An arginine on one of the target's helices faces both glutamate and arginine on the starting binder, so opposite and like charges meet at one spot. The target is endoribonuclease YbeY from a Deltaproteobacteria bacterium, and the binder is a 64-residue minibinder. Every structure here, and every gain, loss or tie, is computed rather than measured.

Target sequence: MRFTLHASRFTLGMPLQIHHSKSSQTISRGLRPCLEELLTCSGRGEAFLELSFVGRARMRSLNRAYLGHDRVTDVLSFPLDVQKPRRGAPWHLGEVVICTEVARGQAREAGRRVIAQILRLAIHGFVHLHGLDHEAGPQEAARFHRLEAKYLRHLHRKKFREVPSWDGSLQL

Starting binder: SVEELAEKVRKEYPEAYMLHRGYRIIEENNPELAEKAEKILKENRKASNREKAKKLLELIEEAQ

In silico complex, binder last:
């Protein structure tokens, strides 16, 4: 049978969209199951999330236009629906934008695999989509970092190979 | 054209996400419109991203 039997499922069954160049295809394939697990374990399995990989010029332009910072950064997050909307409405978490050139440099400096560094940035952006902001004071920063650590530990427990090596400093 | 740009933005970037990628398409294809868009974003920095997206869509439609 054809696509007709799965049309509604196809429309609703694609909650995670990753926009990448061909040079980032392997990273995107590795990242997808990690993010799908985080969507599920956080109760966001039916929500839409967009992840985009961009170069330095686009990242700088976005950072300048939205935040007034005329410089490149590693990750930006654009929340839309922080809270689950009313029944029947689609839940759009928003978008996480990662500069792959910056992420690769960070990975090299840390001695970390590129996919592991990008996963850390994606988790950072994903936590922002919960409506948390680590710059909003020490209590919110602590809550932000605890949730980041919780997601990393969850993926490690589930045997995702993309997770960086665990160390005791992330024990919250 | 501006109408072609507006259609491309709506088609490729659903309204919920238009602000992020749609702004870039505007910037690449219509520098005068992009300058107005950046001004709108500056003037509405504290607005929600959905509200920002609506204002950018209004800008595109007014430029028709």
């Amino acid at each position: 049978m054809r696509f007709t039997l799965h049309a509604s499922r196809f429309t609703l069954g694609m909650p995670l969209q990753i926009h990448h160049s061909k040079s980032s295809q392997t990273i995107s394939r590795g990242l997808r199951p990690c993010l799908e697990e985080l969507l599920t374990c956080s109760g966001r399995g039916e929500a839409f999330l967009e992840l985009s990989f961009v170069g330095r010029a686009r990242m700088r332009s976005l950072n300048r236009a939205y935040l007034g910072h005329d410089r490149v950064t590693d990750v930006l997050s654009f929340p839309l629906d922080v809270q689950k909307p009313r029944r029947g409405a689609p839940w759009h978490l928003g978008e996480v934008v990662i500069c792959t050139e910056v992420a690769r440099g960070q990975a090299r400096e840390a001695g970390r695999r590129v996919i592991a560094q990008i996963l850390r940035l994606a988790i950072h952006g994903f936590v922002h989509l919960h409506g948390l902001d680590h710059e909003a004071g020490p209590q919110e920063a602590a809550r932000f970092h605890r949730l980041e650590a919780k997601y990393l530990r969850h993926l490690h427990r589930k045997k995702f190979r993309e997770v960086p090596s665990w160390d005791g400093s992330l024990q919250l | 054209s501006v109408e072609e740009l507006a259609e491309k933005v709506r088609k490729e970037y659903p309204e919920a996400y238009m602000l992020h990628r749609g702004y870039r398409i505007i910037e690449e294809n219509n520098p005068e419109l992009a300058e107005k868009a950046e001004k709108i974003l500056k003037e509405n920095r504290k607005a929600s991203n959905r509200e920002k997206a609506k204002k950018l869509l209004e800008l595109i439609e007014e430029a028709q």

That arginine is R58. The target's site also includes the helical residues S61 to L67, strand residues such as E50, F78 and E95, and a loop carrying D81. Swaps always refer to the binder. Each candidate is made from the best design so far and compared with it.

The first candidate is R21E/E38I/K52E. Put simply, it is predicted to stick to the target far less tightly. In binder helices 2, 3 and 4, respectively, R21 forms a salt bridge with target E50, E38 forms one with target R64, and K52 rests against target Y66. The variant has no reliable placement. Putting an acid where arginine paired with an acid is a plausible cause, but the swaps cannot be separated.

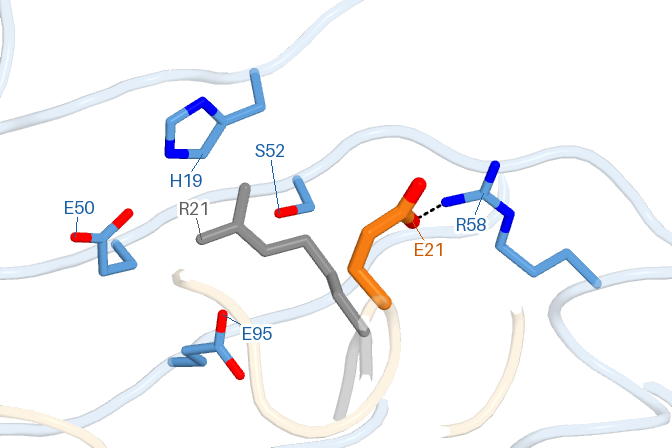
R21E near target H19, E50 and E95, with the old side chain gray, the new one orange and target residues blue. Dashes in these pictures mark polar contacts in a single prediction; the text counts only contacts that most of the models share.

With E28Q, the modelled binder is likely far looser. E28, in helix 2, forms a salt bridge with target R58, and the variant cannot be docked with confidence. Glutamine keeps roughly the same shape without the charge, which suggests that the charge matters.

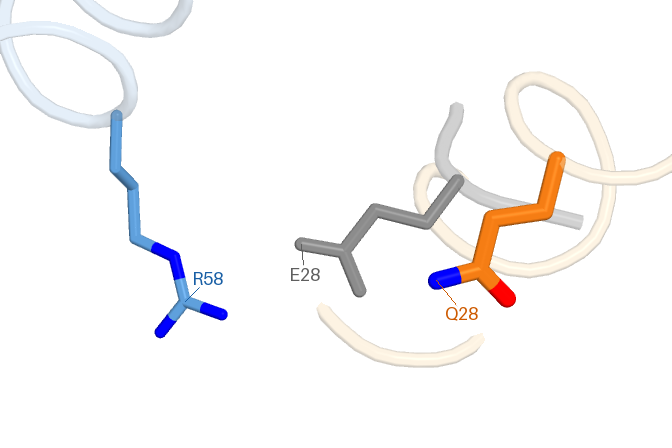
E28Q, overlaid on the earlier pose, beside target R58.

After E38V, the binder is expected to lose affinity. E38 pairs with target R64 and lies against A65, whereas the valine variant finds no dependable position. A short, uncharged side chain presumably cannot replace that pairing.

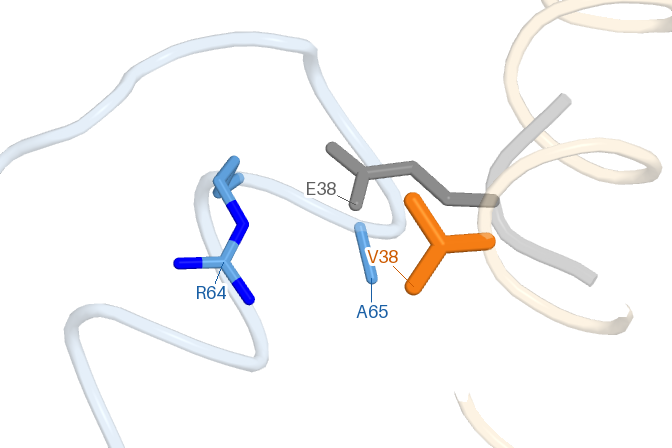
E38V beside target R64 and A65.

R24N is predicted to make the binder stick more tightly. R24, in helix 2, holds its positive charge close to target R58. Asparagine keeps the contact and adds hydrogen bonding, including to the backbone, as the binder repositions. Relief of repulsion probably contributes. R24N is carried forward.

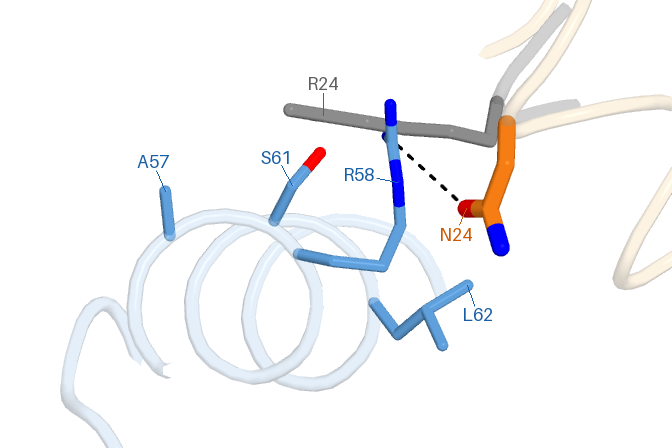
R24N among target A57, R58, S61 and L62.

For P14M, the prediction is a far looser binder. P14 sits in the loop before helix 2 and touches target L5. With methionine, no convincing complex emerges. Proline restricts the backbone, so it may hold this loop in shape.

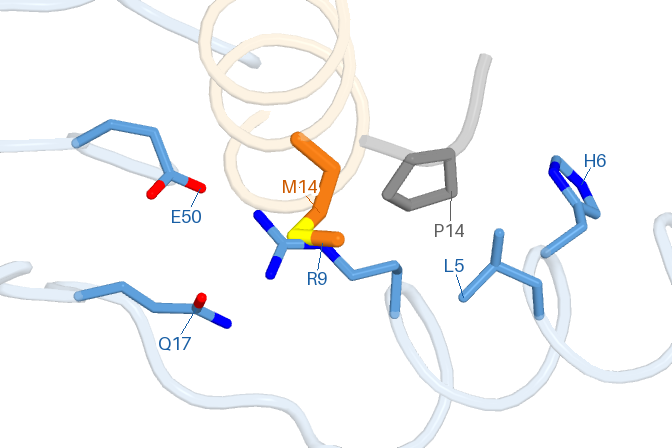
P14M, overlaid on the earlier pose, near target L5, H6 and R9.

After N49A, the binder shows a large computed loss in affinity. N49, in helix 4, lies against target F78 and hydrogen bonds to the backbone of P79. Alanine's side chain cannot make that bond, which may be why the variant's placement becomes uncertain.

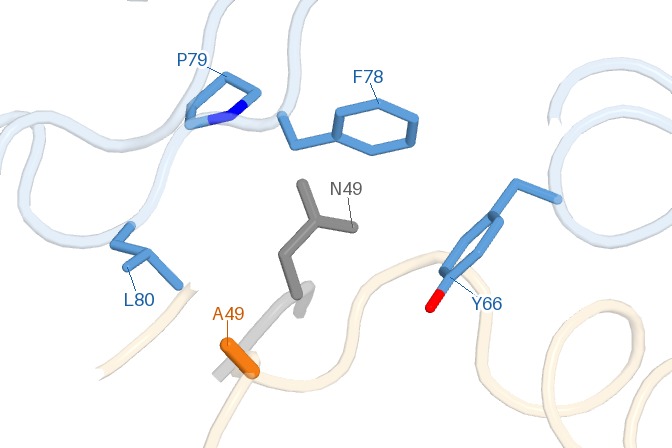
N49A, overlaid on the earlier pose, near target Y66, F78 and P79.

Y23H makes the binder stick less tightly in the model. Tyrosine in helix 2 covers target A65, while histidine meets target Y66 instead. The smaller, more polar ring may suit this nonpolar patch less well.

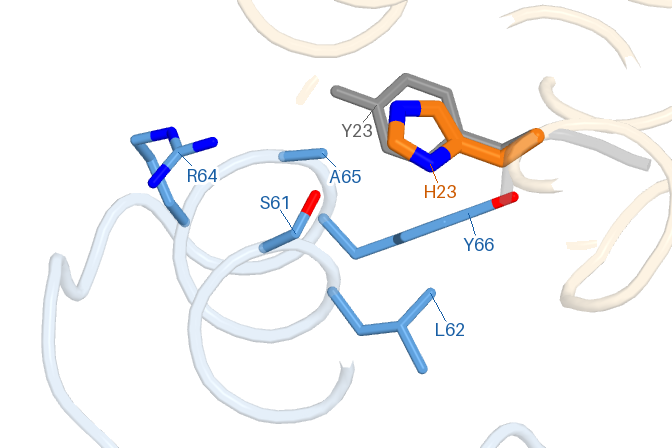
Y23H near target L62, A65 and Y66.

With V9W/P14E/R45F, the binder is predicted to be far looser. V9, in helix 1, has no lasting target contact, and P14 touches target L5. The loop residue R45 hydrogen bonds to the backbone of target A65 and Y66, which a phenylalanine side chain cannot do. No trustworthy arrangement results, though losing the proline again could be enough to explain that.

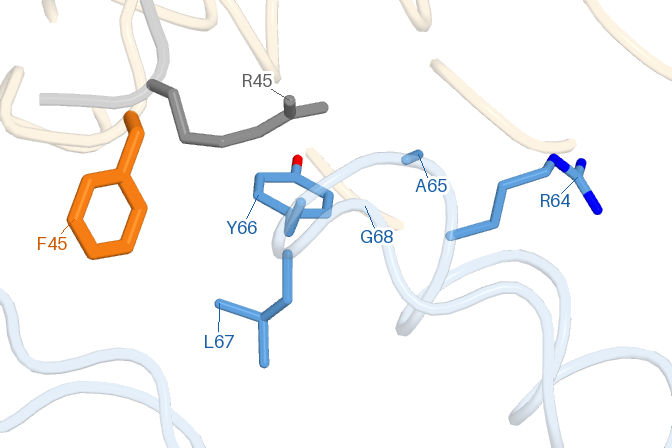
R45F, overlaid on the earlier pose, near target A65, Y66 and L67.

After M18S/H20G/N24M, the binder is expected to gain affinity. Loop position 18 stays without a regular partner. In helix 2, G20 gives up histidine's contact with target F78 for a backbone hydrogen bond to E95, and M24 trades hydrogen bonding with target R58 for packing against V54, R58 and L62. The binder resettles, its R21 gaining a backbone bond to target E95 and its L19 meeting target Y66, which K52 leaves. Glycine may allow a closer approach while methionine fills a nonpolar patch, but no swap earns sole credit. All three are kept.

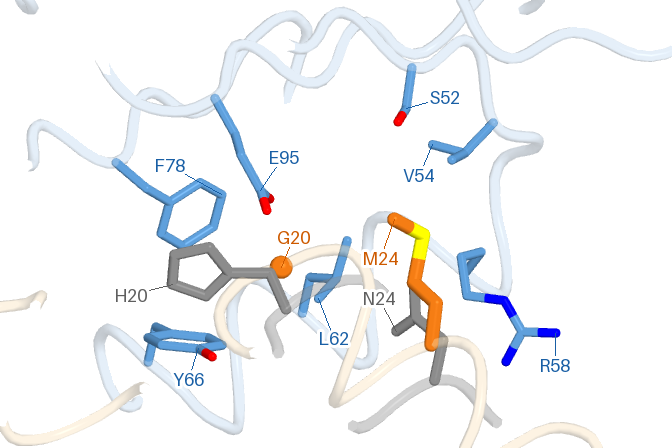
H20G and N24M among target V54, R58, L62, F78 and E95.

Y13I/L19Y/E27N is predicted to make the binder stick less tightly. Loop residue 13 loses its contact with target P90 and H92. In helix 2, Y19 keeps leucine's contacts with target Y66 and F78, while N27 only grazes target S61, giving up glutamate's hydrogen bond there and its salt bridge to R58. These losses may outweigh the new contacts made elsewhere as the binder moves.

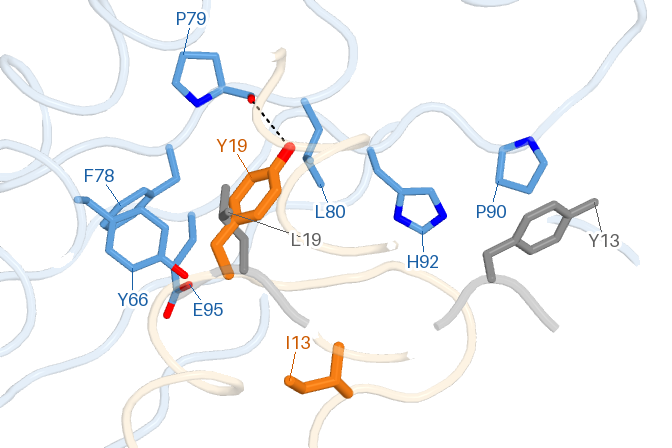
L19Y and Y13I near target Y66, F78, P90 and H92.

With E28Y, the modelled binder is likely looser. The salt bridge to target R58 disappears, and tyrosine only brushes that residue. Binder Y23 picks up target S61, but as with glutamine, a neutral side chain seems a poor substitute for the acid.

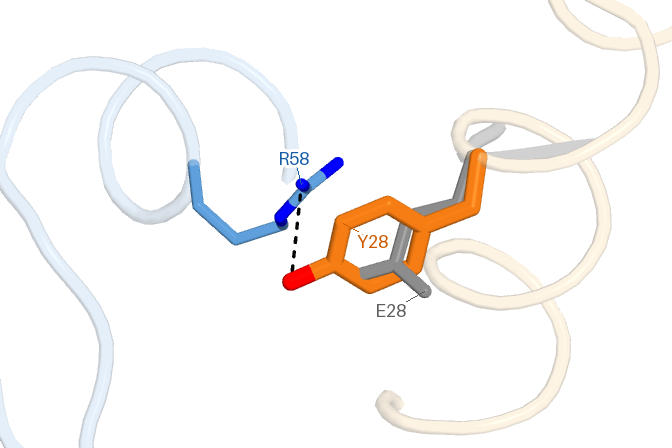
E28Y beside target R58.

After R50E, a loss in affinity is expected. Binder R50, in helix 4, forms a salt bridge with target D81, whereas glutamate just skims target L80. The charge reversal probably turns an attraction into a repulsion.

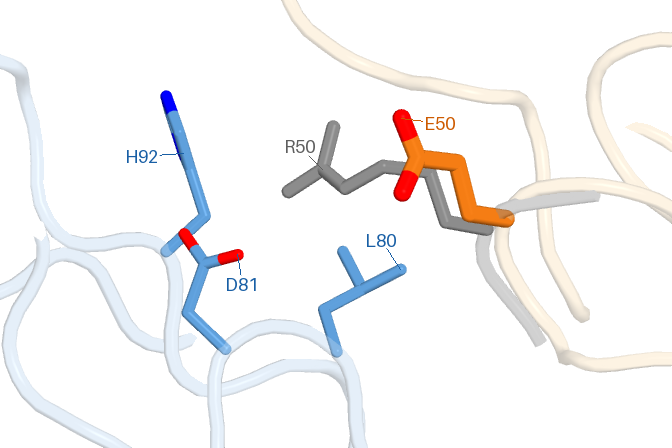
R50E near target L80, D81 and H92.

M24Q is predicted to loosen the binder's grip. Methionine reaches target V54, R58 and L62, but glutamine keeps only R58, and the binder changes position. The two are similar in length, so methionine's nonpolar character seems to be the advantage.

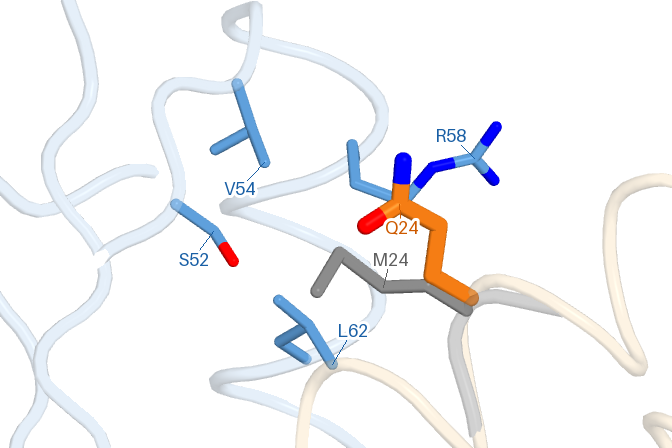
M24Q near target V54, R58 and L62.

With M24E/E28D/L41A, the binder is computed to be on par with the best design so far, which stays in place. E24 also loses target V54 and L62, but D28 retains the salt bridge to R58, and A41 in helix 3 still touches target A65 and Y66. Binder E27 gains packing against target R58 and binder N49 against target F78, while L19 loses its backbone bond to target Y66. Gains may offset losses, and extra negative charge near R58 could help.

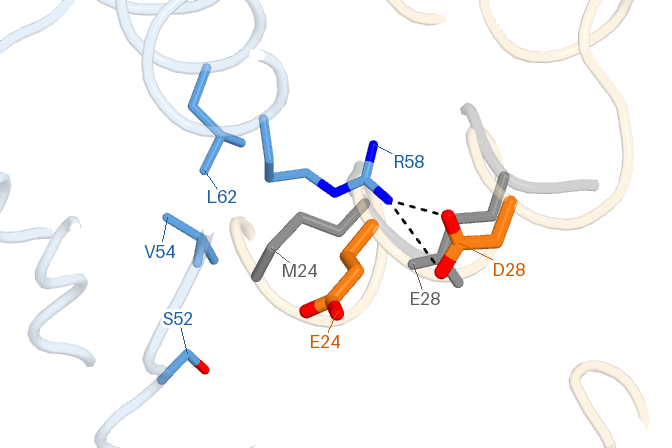
M24E and E28D near target V54, R58 and L62.

After L5I/L19N/L41S, the binder is expected to lose much of its affinity. Binder L5, in helix 1, makes no consistent target contact, but L19 lies against target Y66 and F78, and L41 against target A65 and Y66. The variant cannot be placed reliably. Making both contacting leucines polar plausibly spoils the packing around that tyrosine.

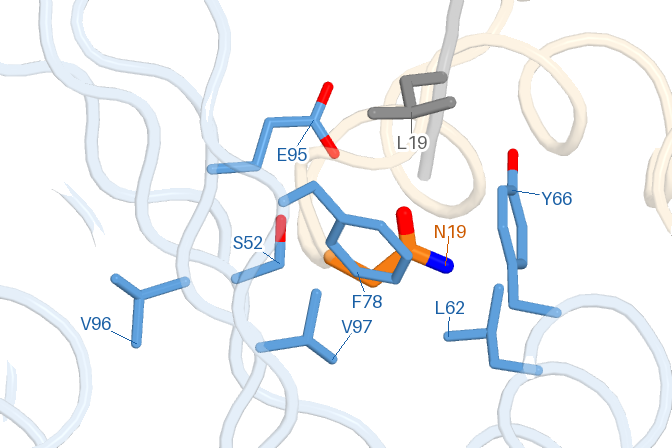
L19N, overlaid on the earlier pose, near target L62, Y66 and F78.

N30Y is predicted to make the binder stick more tightly. Neither side chain at this loop position keeps contact with the target, so direct contacts do not explain the result. The binder does move: its N49 now packs against and hydrogen bonds to target Y66, and its E27 leans on target R58. Binder Y23 and L41 leave that tyrosine, and L19 loses its backbone bond to it. N30Y is carried forward.

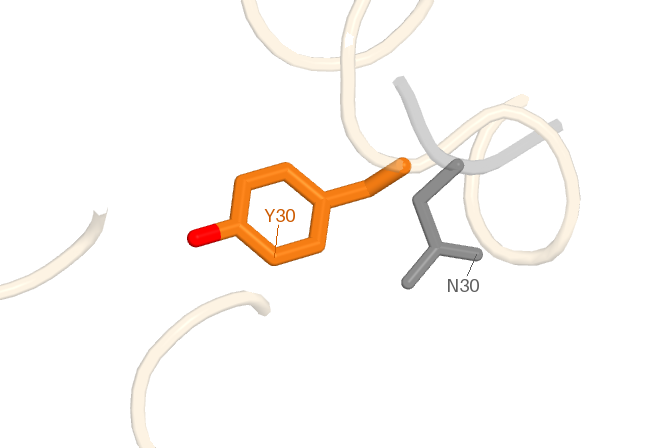
N30Y, with no target residue close enough to be drawn.

With E27L, the modelled binder is likely far looser. E27 forms a salt bridge with target R58 and a hydrogen bond with S61, whereas leucine merely rests against R58. The binder also tilts into an arrangement without the bonds from S18 to target E50 and from N49 to target Y66. Glutamate may help set the orientation.

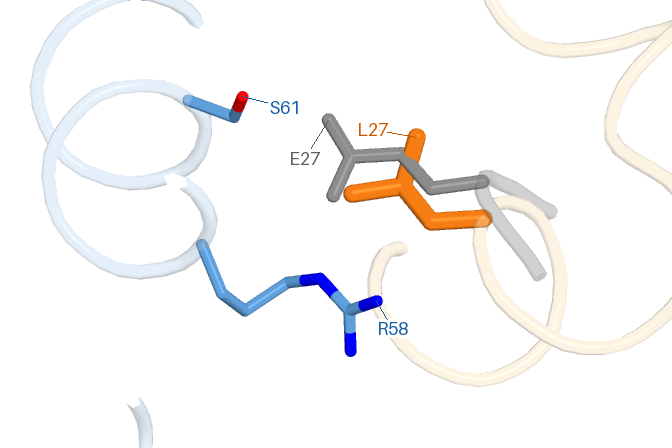
E27L beside target R58 and S61.

After E27M, the binder shows a computed loss in affinity. Methionine touches both target R58 and S61, with the binder again displaced, but makes neither polar bond. Together with leucine, this suggests that packing alone cannot replace the acid.

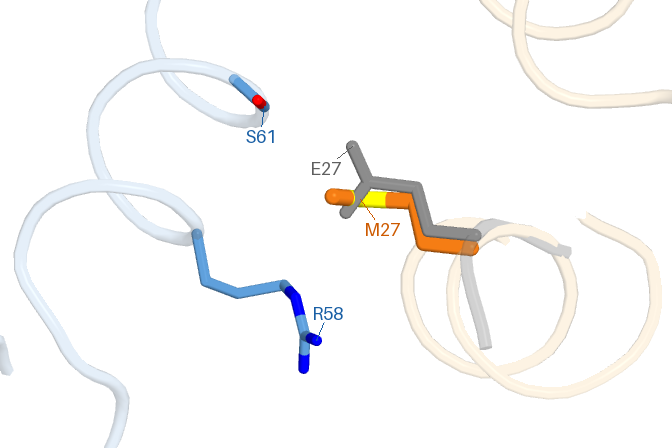
E27M beside target R58 and S61.

The best design overall carries M18S/H20G/R24M/N30Y. It is predicted to bind far better than the start, with a confidently modelled interface.

Final binder: SVEELAEKVRKEYPEAYSLGRGYMIIEENYPELAEKAEKILKENRKASNREKAKKLLELIEEAQ

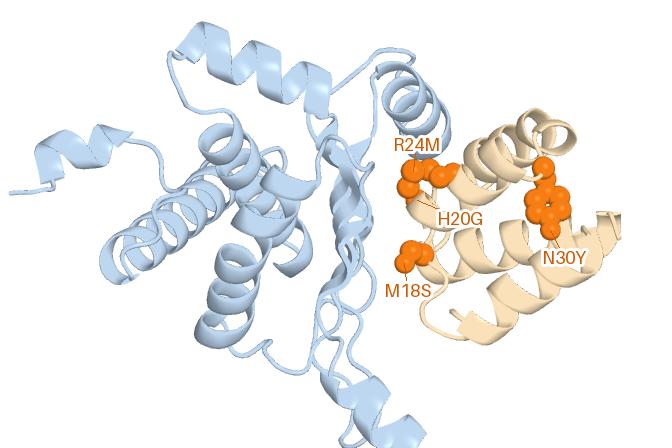
The final complex, with the target pale blue, the binder pale orange and side chains that differ from the start as orange spheres.

Against this target, the predictions favor matched charges around a nonpolar center. Target R58 is best met by glutamate at binder position 27, which also bonds to target S61, and by an acid at 28. Binder E38 suits target R64, and binder R50 suits target D81. Binder R21 pairs with target E50, though it is tested only alongside other swaps.

In the center, the predictions favor methionine at 24 and tyrosine at 23 against target L62 and its neighbors, with nonpolar residues at 19 and 41 near target F78, Y66 and A65. Glycine at 20 accompanies backbone bonding to target E95, while binder R45 and N49 hydrogen bond to the target's backbone. Proline at 14 and tyrosine at 30 are also favored, perhaps for shaping their loops. The changes to avoid are arginine at 24, neutral side chains at 27, 28 or 38, an acid at 50, and removal of the proline at 14 or the amide at 49.